# Mutating a minibinder against a bacterial cupin domain-containing protein

The target is a bacterial cupin domain-containing protein.

Target sequence: MIIPLKYVRLFVDAAGLSHFEECTLPLATRNFAPPTTPLEVSEFIPAAGFAVVRFAADWTGPWHPSPYRQWFFMLSGSLTITACDAAERTLCAGDAILLEDMGTKGHLTRVNGGQQVVAVGIRSDRLP

Starting binder sequence: DDEEDEILAEAYEIAENDSPEAAASYLYSLMEEVDDPARAKILSRVMRKLADYFGYYYLFFFL

Predicted complex (target, then binder):
Amino acid sequence: MIIPLKYVRLFVDAAGLSHFEECTLPLATRNFAPPTTPLEVSEFIPAAGFAVVRFAADWTGPWHPSPYRQWFFMLSGSLTITACDAAERTLCAGDAILLEDMGTKGHLTRVNGGQQVVAVGIRSDRLP
Amino acid sequence: DDEEDEILAEAYEIAENDSPEAAASYLYSLMEEVDDPARAKILSRVMRKLADYFGYYYLFFFL
């Protein structure tokens, strides 16, 4: 049985502008250790590495593109991302985003609510 | 392109004479003023090249 996990995708249109898309990551049931309850697991996703990033409370960043295709998984706090089309998405703990805005002006980020943010950034092993 | 090379040379000079962080700040200030996708693409390439040259991928790997 496949149960999708939701995430946000930031991608580039033909005009070179970043936009958001709502996406899902399929999870399949895997029975790794009978008689225990099976797990729900995605396909193996190759990556070059990861880093943990802490954003100070009320941090704001400049317009910037992602230099490589990368995931961010929110561990704590809340932040809002603005795309080139002025659309916004707010991410909280448990949310994920796939950044594919290479070669553009990219996006803005601001930390919400007077709390720091902790996230895991995962760089794809597929270079752009 | 000559524009890309000029910006990159300036960024390298700042990185060598001051810091990689100062060079990143210079590039962010240029990007702030850009509204043309073609120029944004040029600056994006310079940012990536700077990160690759110094091995400081974290300068440009934040949300």
């Amino acid at each position: 049985m496949i149960i999708p996990l939701k995430y946000v995708r930031l991608f580039v249109d033909a005009a070179g502008l970043s936009h958001f898309e709502e996406c899902t990551l399929p999870l399949a049931t895997r029975n790794f250790a009978p008689p225990t309850t099976p797990l729900e697991v995605s396909e193996f996703i190759p990556a070059a590495g990861f880093a943990v990033v802490r954003f100070a409370a009320d941090w704001t960043g400049p317009w910037h593109p992602s230099p490589y295709r990368q995931w961010f998984f929110m561990l704590s706090g809340s932040l809002t991302i603005t795309a080139c089309d002025a659309a916004e998405r707010t991410l909280c703990a448990g949310d994920a985003i796939l950044l594919e805005d290479m070669g553009t002006k990219g996006h803005l980020t601001r930390v919400n609510g007077g709390q720091q943010v902790v996230a895991v950034g995962i760089r794809s092993d597929r270079l752009p | 392109d000559d524009e890309e090379d000029e910006i990159l040379a300036e960024a390298y000079e700042i990185a060598e004479n001051d810091s990689p962080e100062a060079a990143a700040s210079y590039l962010y200030s240029l990007m702030e003023e850009v509204d043309d996708p073609a120029r944004a693409k040029i600056l994006s390439r310079v940012m990536r090249k700077l990160a690759d040259y110094f091995g400081y991928y974290y300068l440009f790997f934040f949300l």

All structures and binding changes described here are computed predictions, not experimental observations.

## 1. V34A, Y57P and L63Y

The V34A, Y57P and L63Y mutations greatly boost predicted affinity for the target. At the binder's C-terminus, Leu63 lay against the target's Phe55, Phe72, Leu79 and Leu99. Tyr63 keeps the phenylalanines, trades the leucines for Val53, Gln70 and Gly121, and adds a backbone hydrogen bond to His107 alongside those to His64 and Thr109. An aromatic ring with a polar tip plausibly suits this mostly hydrophobic pocket.

In the binder's loops, Ala34 keeps its backbone bond to target Lys105, while Pro57 gives up the contact with target Tyr68. The binder also shifts, bringing its Pro37 against target Gly16 and Leu17. No single mutation can be credited, and all three are carried forward in the new parent, the best design so far.

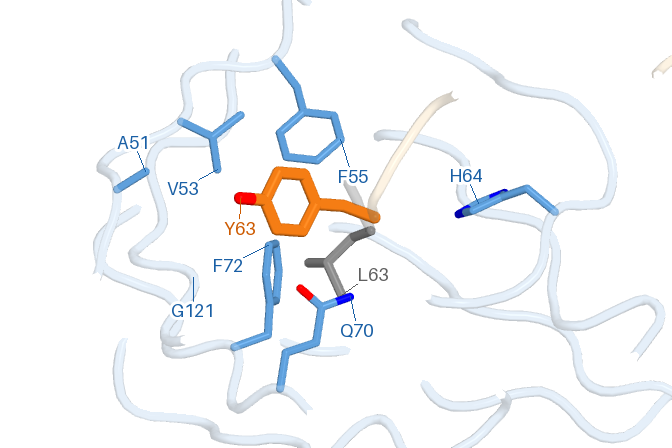
L63Y, with the old side chain in gray, the new one in orange and target residues including Val53, Phe55, Gln70 and Phe72 in blue. Each close-up shows one of several predicted models, with close polar atoms joined by dashes; the description keeps to bonds found in a majority of the models.

## 2. A34D, R48M and Y63H

A34D, R48M and Y63H are evaluated together for their effect on binding, and the prediction is strongly unfavorable. No reliable binding pose emerges. Binder Arg48 has no stable contact to lose, so suspicion falls on the smaller, more polar histidine in the pocket, or on the charge added at binder position 34. The parent stays.

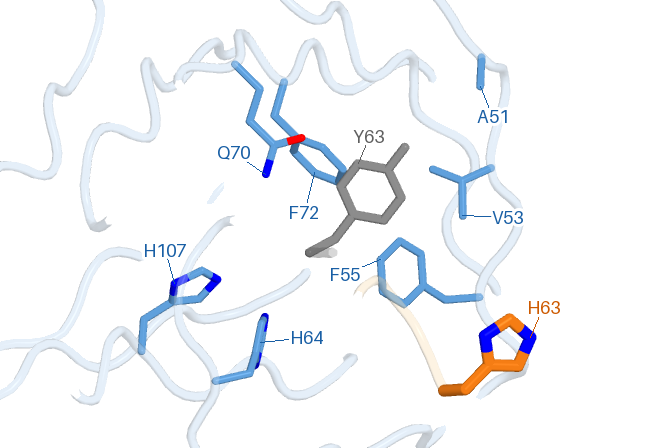
Y63H laid onto the parent's pose, with target Val53, Phe55, Gln70 and Phe72.

## 3. P37H, S44Y and Y63S

P37H, S44Y and Y63S, applied to the parent, yield a much looser predicted binder and are discarded. Binder Ser63 loses all of tyrosine's packing, keeping only the backbone bond to target His64. In the binder's third helix, His37 loses target Leu17, while Tyr44 gains target Pro65, Pro67 and Met102 in a shifted pose. These gains apparently cannot make up for an emptied pocket.

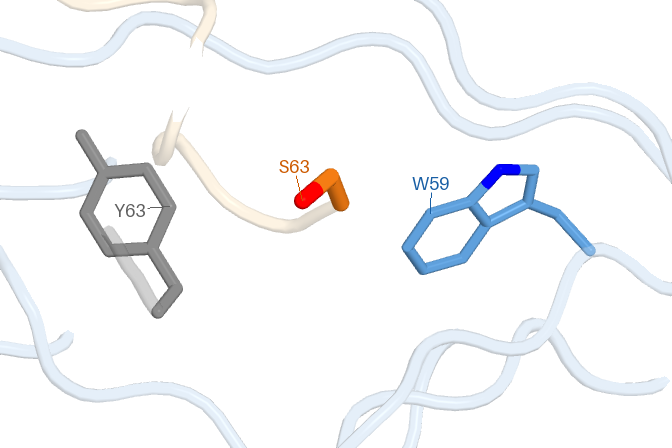
Y63S near target Trp59, with the parent laid onto the new pose.

## 4. Y28F, A40V and R48V

The Y28F, A40V and R48V mutations severely compromise predicted affinity, leaving no dependable pose. In the parent, which is retained, binder Tyr28 in the second helix rests on target Pro62, and binder Ala40 in the third rests on target Lys105. Removing the tyrosine hydroxyl or crowding the lysine with valine could be responsible, as could two added β-branched residues, which suit helices poorly.

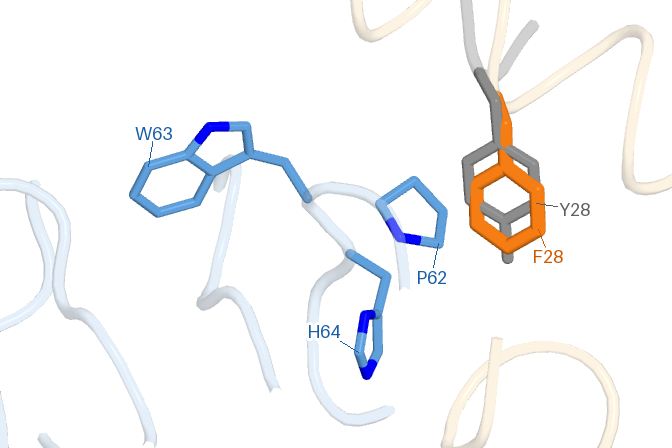
Y28F beside target Pro62, Trp63 and His64.

## 5. S44A and F61A

S44A and F61A are assessed for binding, and the computed call is unfavorable, so the parent stays. Binder Ala44 adds target Pro65 to its contact with Gly103. In the binder's tail, however, Phe61 covered target Phe55, Trp59 and His64, whereas Ala61 only grazes Pro67. Neighboring binder Phe62 also loses its hold on target Pro67, Tyr68 and Gln70. A methyl group at position 61 seems too small to keep the tail seated.

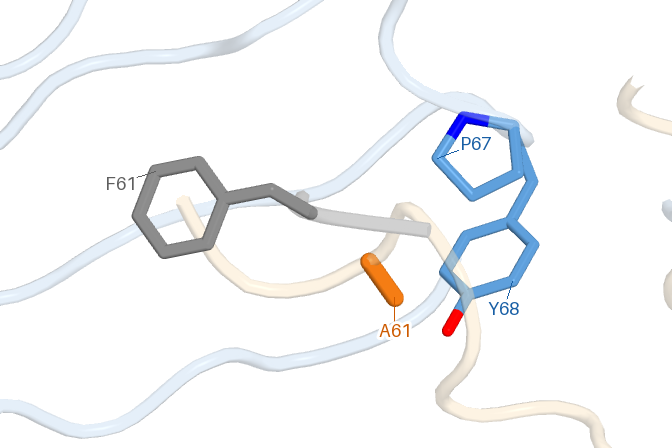
F61A near target Pro67 and Tyr68, with the parent laid onto the new pose.

## 6. Y28L, R48K and Y63G

Y28L, R48K and Y63G yield a far weaker predicted binder and are not kept. Binder Leu28 still meets target Pro62, and binder Lys48 brushes target Pro67. Binder Gly63 preserves the backbone bonds to target His64, His107 and Thr109 but has no side chain for the pocket, suggesting that those bonds alone are insufficient. The pose also shifts, taking binder Pro37 off target Gly16 and Leu17.

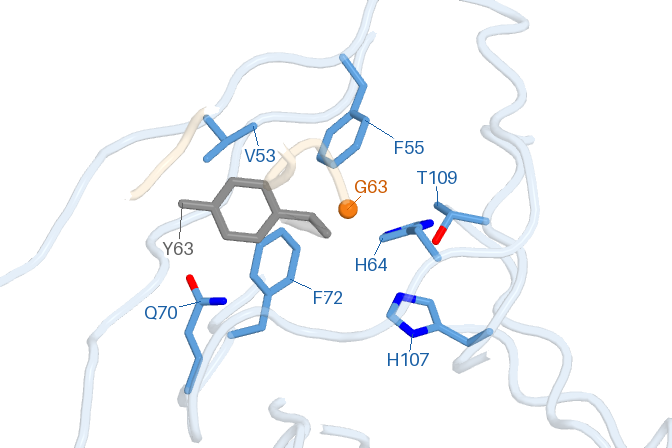
Y63G among target Val53, Phe55, His64, Phe72 and Thr109.

## 7. E32G and Y63G

The E32G and Y63G mutations sharply reduce predicted affinity, and the parent stands. Binder Gly32 retains the backbone bond to target Lys105, although glycine may loosen the second helix. Binder Gly63 again vacates the pocket, this time losing the bond to target His107 too, and binder Met31 and Pro37 lose contacts. The missing ring, shared with mutant 6, is the likeliest cause.

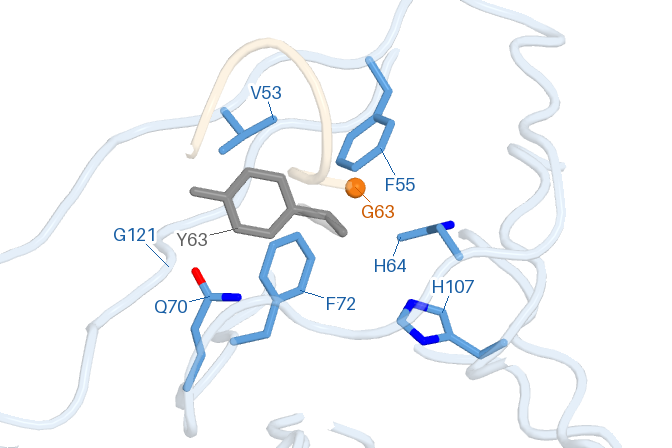
Y63G with target Val53, Phe55, Gln70, Phe72 and His107.

## 8. S44A and F61I

S44A and F61I are evaluated for binding, and the predicted effect is favorable. Binder Ala44, a good helix former, sits against target Pro65 and Gly103. Binder Ile61 keeps phenylalanine's contacts with target Trp59 and His64 and exchanges Phe55 for Pro62, so a branched hydrocarbon appears to fit these rings well.

Mutant 5 differs only at position 61, which shows that isoleucine is favored over alanine there. The gain over the parent could still come from either mutation. Both are carried forward in the new parent.

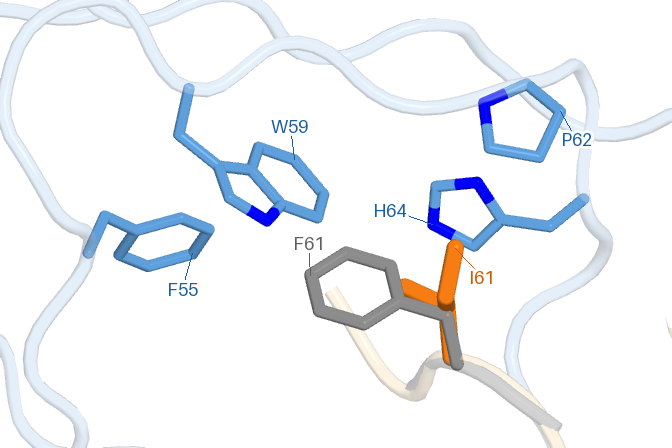
F61I with target Phe55, Trp59, Pro62 and His64.

## 9. A40L and I61F

A40L and I61F, applied to the new parent, yield a much looser predicted binder with no credible pose, and are dropped. Phenylalanine at binder position 61 was compatible with a pose earlier, which points toward binder Leu40. As with valine in mutant 4, there may be too little room beside target Lys105.

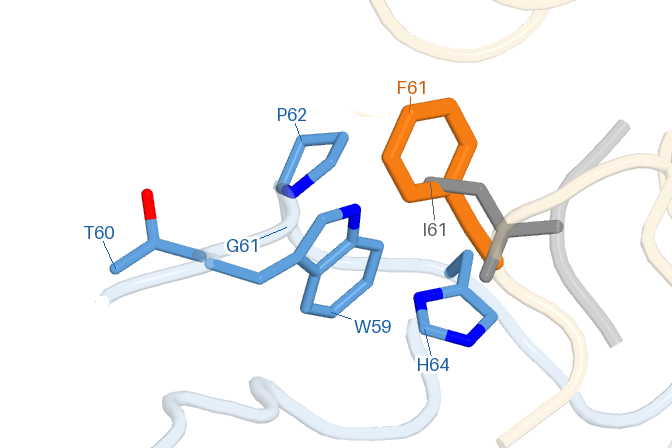
I61F beside target Trp59, Pro62 and His64.

## 10. M47N, R48E and I61V

The M47N, R48E and I61V mutations heavily compromise predicted affinity, and no trustworthy pose remains. In the parent, which stays, binder Met47 lies on target Pro65, and binder Arg48 now hydrogen bonds to the backbone of target Pro67. Asparagine is a poor hydrophobic partner, glutamate cannot donate that bond, and valine offers less surface to target Trp59. Any of these could contribute.

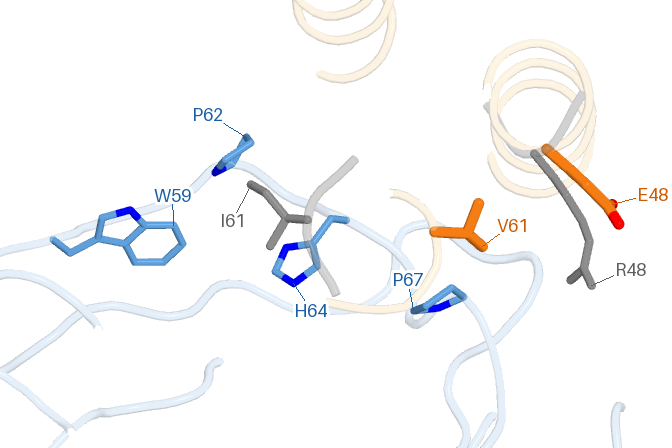
I61V and R48E laid onto the parent's pose, with target Trp59, Pro62, His64 and Pro67.

## 11. E32D, R48K and Y63L

E32D, R48K and Y63L are assessed together, and the predicted effect on binding is unfavorable. Binder Asp32 loses the backbone bond to target Lys105, and binder Lys48 loses the bond to target Pro67. Binder Leu63 touches target Phe55 and Phe72 but not Val53, Gln70 or Gly121, and binder Phe62 moves in on part of that surface. This partial filling may limit the loss. The parent is unchanged.

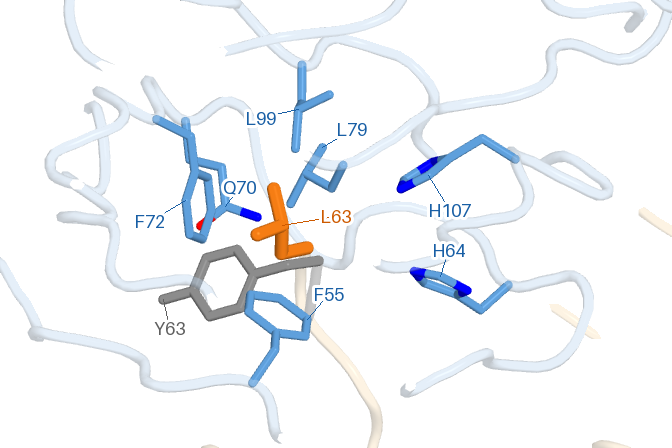
Y63L among target Phe55, Phe72, Leu79 and Leu99.

## 12. M31Q and Y63H

M31Q and Y63H yield a far looser predicted binder that lacks a reliable pose, so neither is kept. Binder Met31 lies against target Trp63 and Lys105, where glutamine offers a more polar surface. Histidine at binder position 63 also accompanied the lost pose in mutant 2, suggesting that it suits the pocket poorly, though it is not tested alone.

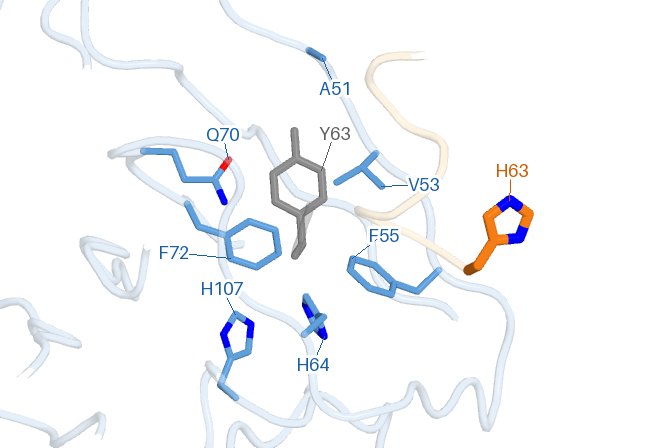
Y63H laid onto the parent's pose, with target Val53, Phe55, Phe72 and His107.

## 13. K41R and Y63F

The K41R and Y63F mutations compromise predicted affinity, and the parent stays. Binder residue 41 only skims target Gly103, whether lysine or arginine. Binder Phe63 keeps target Val53 and Phe72 and gains Phe55 and Trp59, but loses Gln70, Gly121 and the backbone bond to Thr109. Tyrosine's hydroxyl may therefore help orient the ring, although it makes no identified hydrogen bond itself.

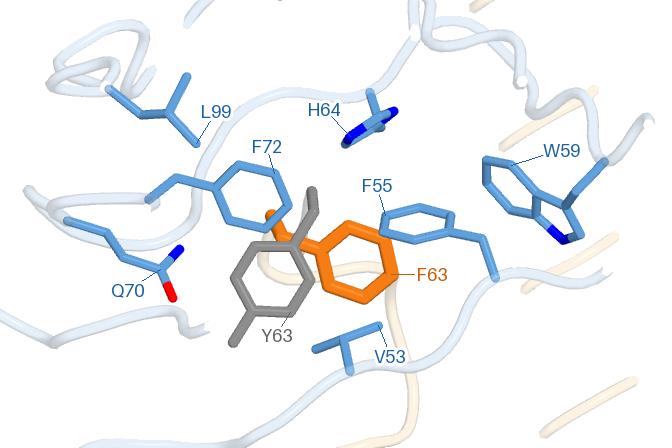
Y63F with target Val53, Phe55, Trp59 and Phe72.

## 14. A44R and F62S

A44R and F62S are evaluated for binding, and the computed call is strongly unfavorable, with no convincing pose. Arginine is probably too bulky where binder Ala44 meets target Pro65 and Gly103. Serine removes the ring that binder Phe62 lays on target Pro67 and Tyr68. Either could dislodge the binder, and both are discarded.

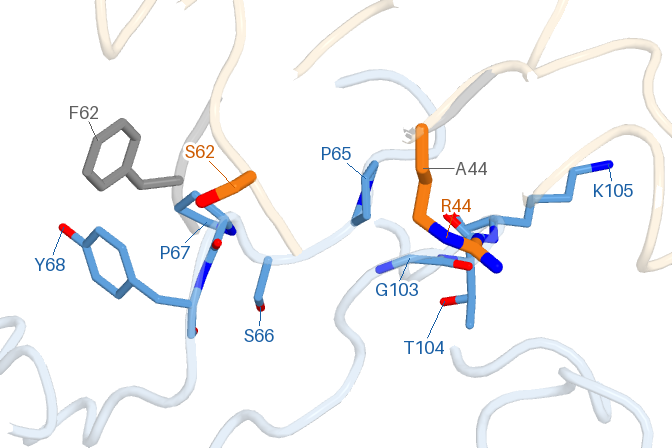
F62S and A44R laid onto the parent's pose, with target Pro65, Pro67, Tyr68 and Gly103.

## 15. A34Y and I61T

A34Y and I61T, applied to the parent, yield a much weaker predicted binder and are dropped. Binder Tyr34 keeps the backbone bond to target Lys105 but adds no packing, while nearby binder Glu32 loses its own bond to that lysine. Binder Thr61 retains only target His64, losing Trp59 and Pro62. Threonine is branched like isoleucine, but probably too small and polar for this surface.

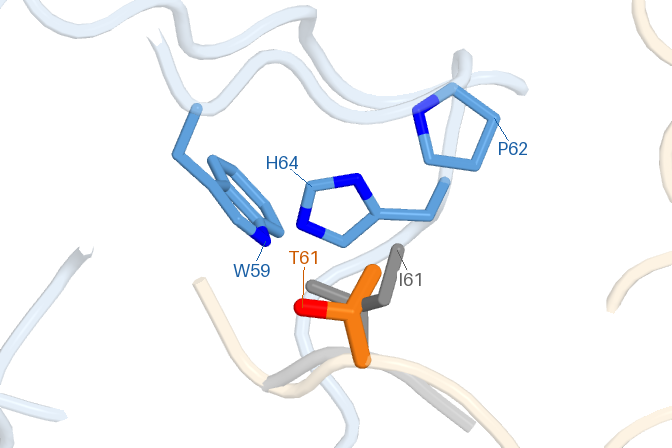
I61T beside target Trp59, Pro62 and His64.

## 16. Y28S, M31E and E32F

The Y28S, M31E and E32F mutations greatly weaken predicted affinity and leave no secure pose, so the parent remains. All three alter the binder's second helix. Serine removes the ring that covers target Pro62 and His64, and glutamate puts a charge where methionine meets target Trp63. Losing this hydrophobic face is a plausible cause, while the role of E32F is unclear.

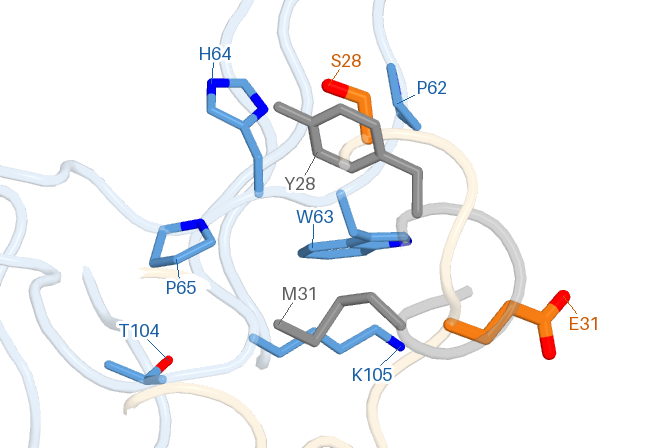
M31E and Y28S with target Pro62, Trp63, His64 and Lys105.

## 17. A44V, R48W and I61L

A44V, R48W and I61L are assessed for binding, and the prediction is unfavorable. Binder Leu61 touches the same target residues as isoleucine. Binder Val44 adds target Thr104, while binder Trp48 leans on target Pro67 instead of hydrogen bonding to it, and binder Met47 loses target Pro65. Added bulk may push the third helix out of place. The parent is retained.

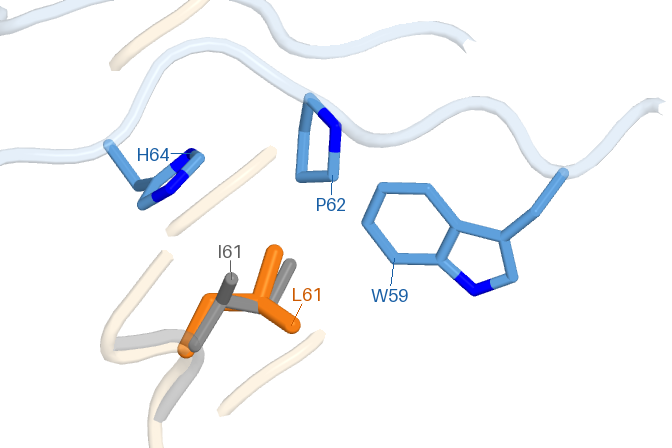
I61L against target Trp59, Pro62 and His64.

## 18. Y28F, E32R and M47K

Y28F, E32R and M47K yield a far looser predicted binder with no dependable pose, and are not kept. Binder Arg32 brings positive charge near target Lys105, and binder Lys47 puts a charge where methionine meets target Pro65. Y28F also featured in the lost pose of mutant 4, but the parent's contacts do not explain why its hydroxyl would matter.

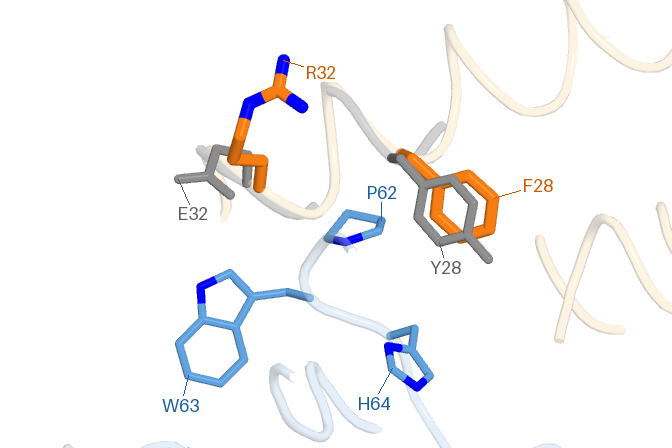
Y28F and E32R laid onto the parent's pose, with target Pro62, Trp63 and His64.

## Final design

The best design overall is mutant 8, which carries V34A, S44A, Y57P, F61I and L63Y. It is predicted to bind far better than the starting binder, with a confidently modelled interface.

Final binder sequence: DDEEDEILAEAYEIAENDSPEAAASYLYSLMEEADDPARAKILARVMRKLADYFGYPYLFIFY

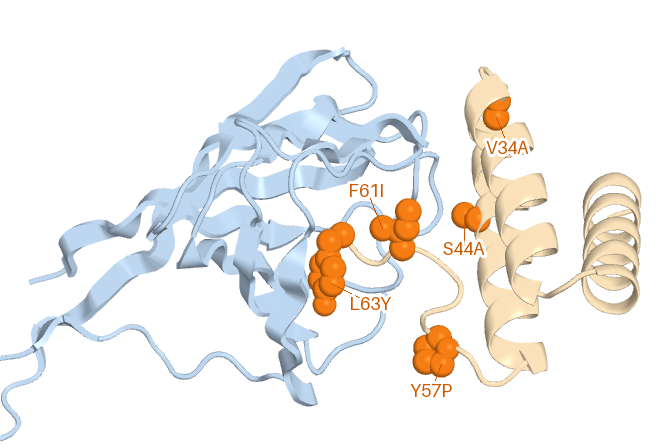
The whole final complex, with the target in pale blue, the binder in pale orange and side chains that differ from the start as orange spheres.

## What this target wants from a binder

The predictions favor a hydrophobic C-terminal tail, although every preference here is inferred from combined mutations. Binder position 63 does best as tyrosine, filling the pocket at target Val53, Gln70, Phe72 and Gly121 while its backbone bonds to His64, His107 and Thr109. Mutants with leucine or phenylalanine there fall short, and those with glycine, serine or histidine fall much further. Binder position 61 favors a sizeable hydrophobic side chain such as isoleucine against target Trp59, Pro62 and His64. Binder Phe62 supplies a ring for target Pro67 and Tyr68.

On the binder's helices, the predictions favor keeping Tyr28, Met31 and Met47 against the target's Pro62 to Pro65 loop, and Arg48 as a hydrogen bond donor to the target's Pro67 backbone. Binder residues 31, 32 and 34 hold target Lys105 through their backbones, Pro37 rests on target Gly16 and Leu17, and positions 40 and 44 do best as alanine. The changes to avoid are extra bulk at those two alanines, polar or charged replacements for the methionines, and small or polar side chains at positions 61 to 63.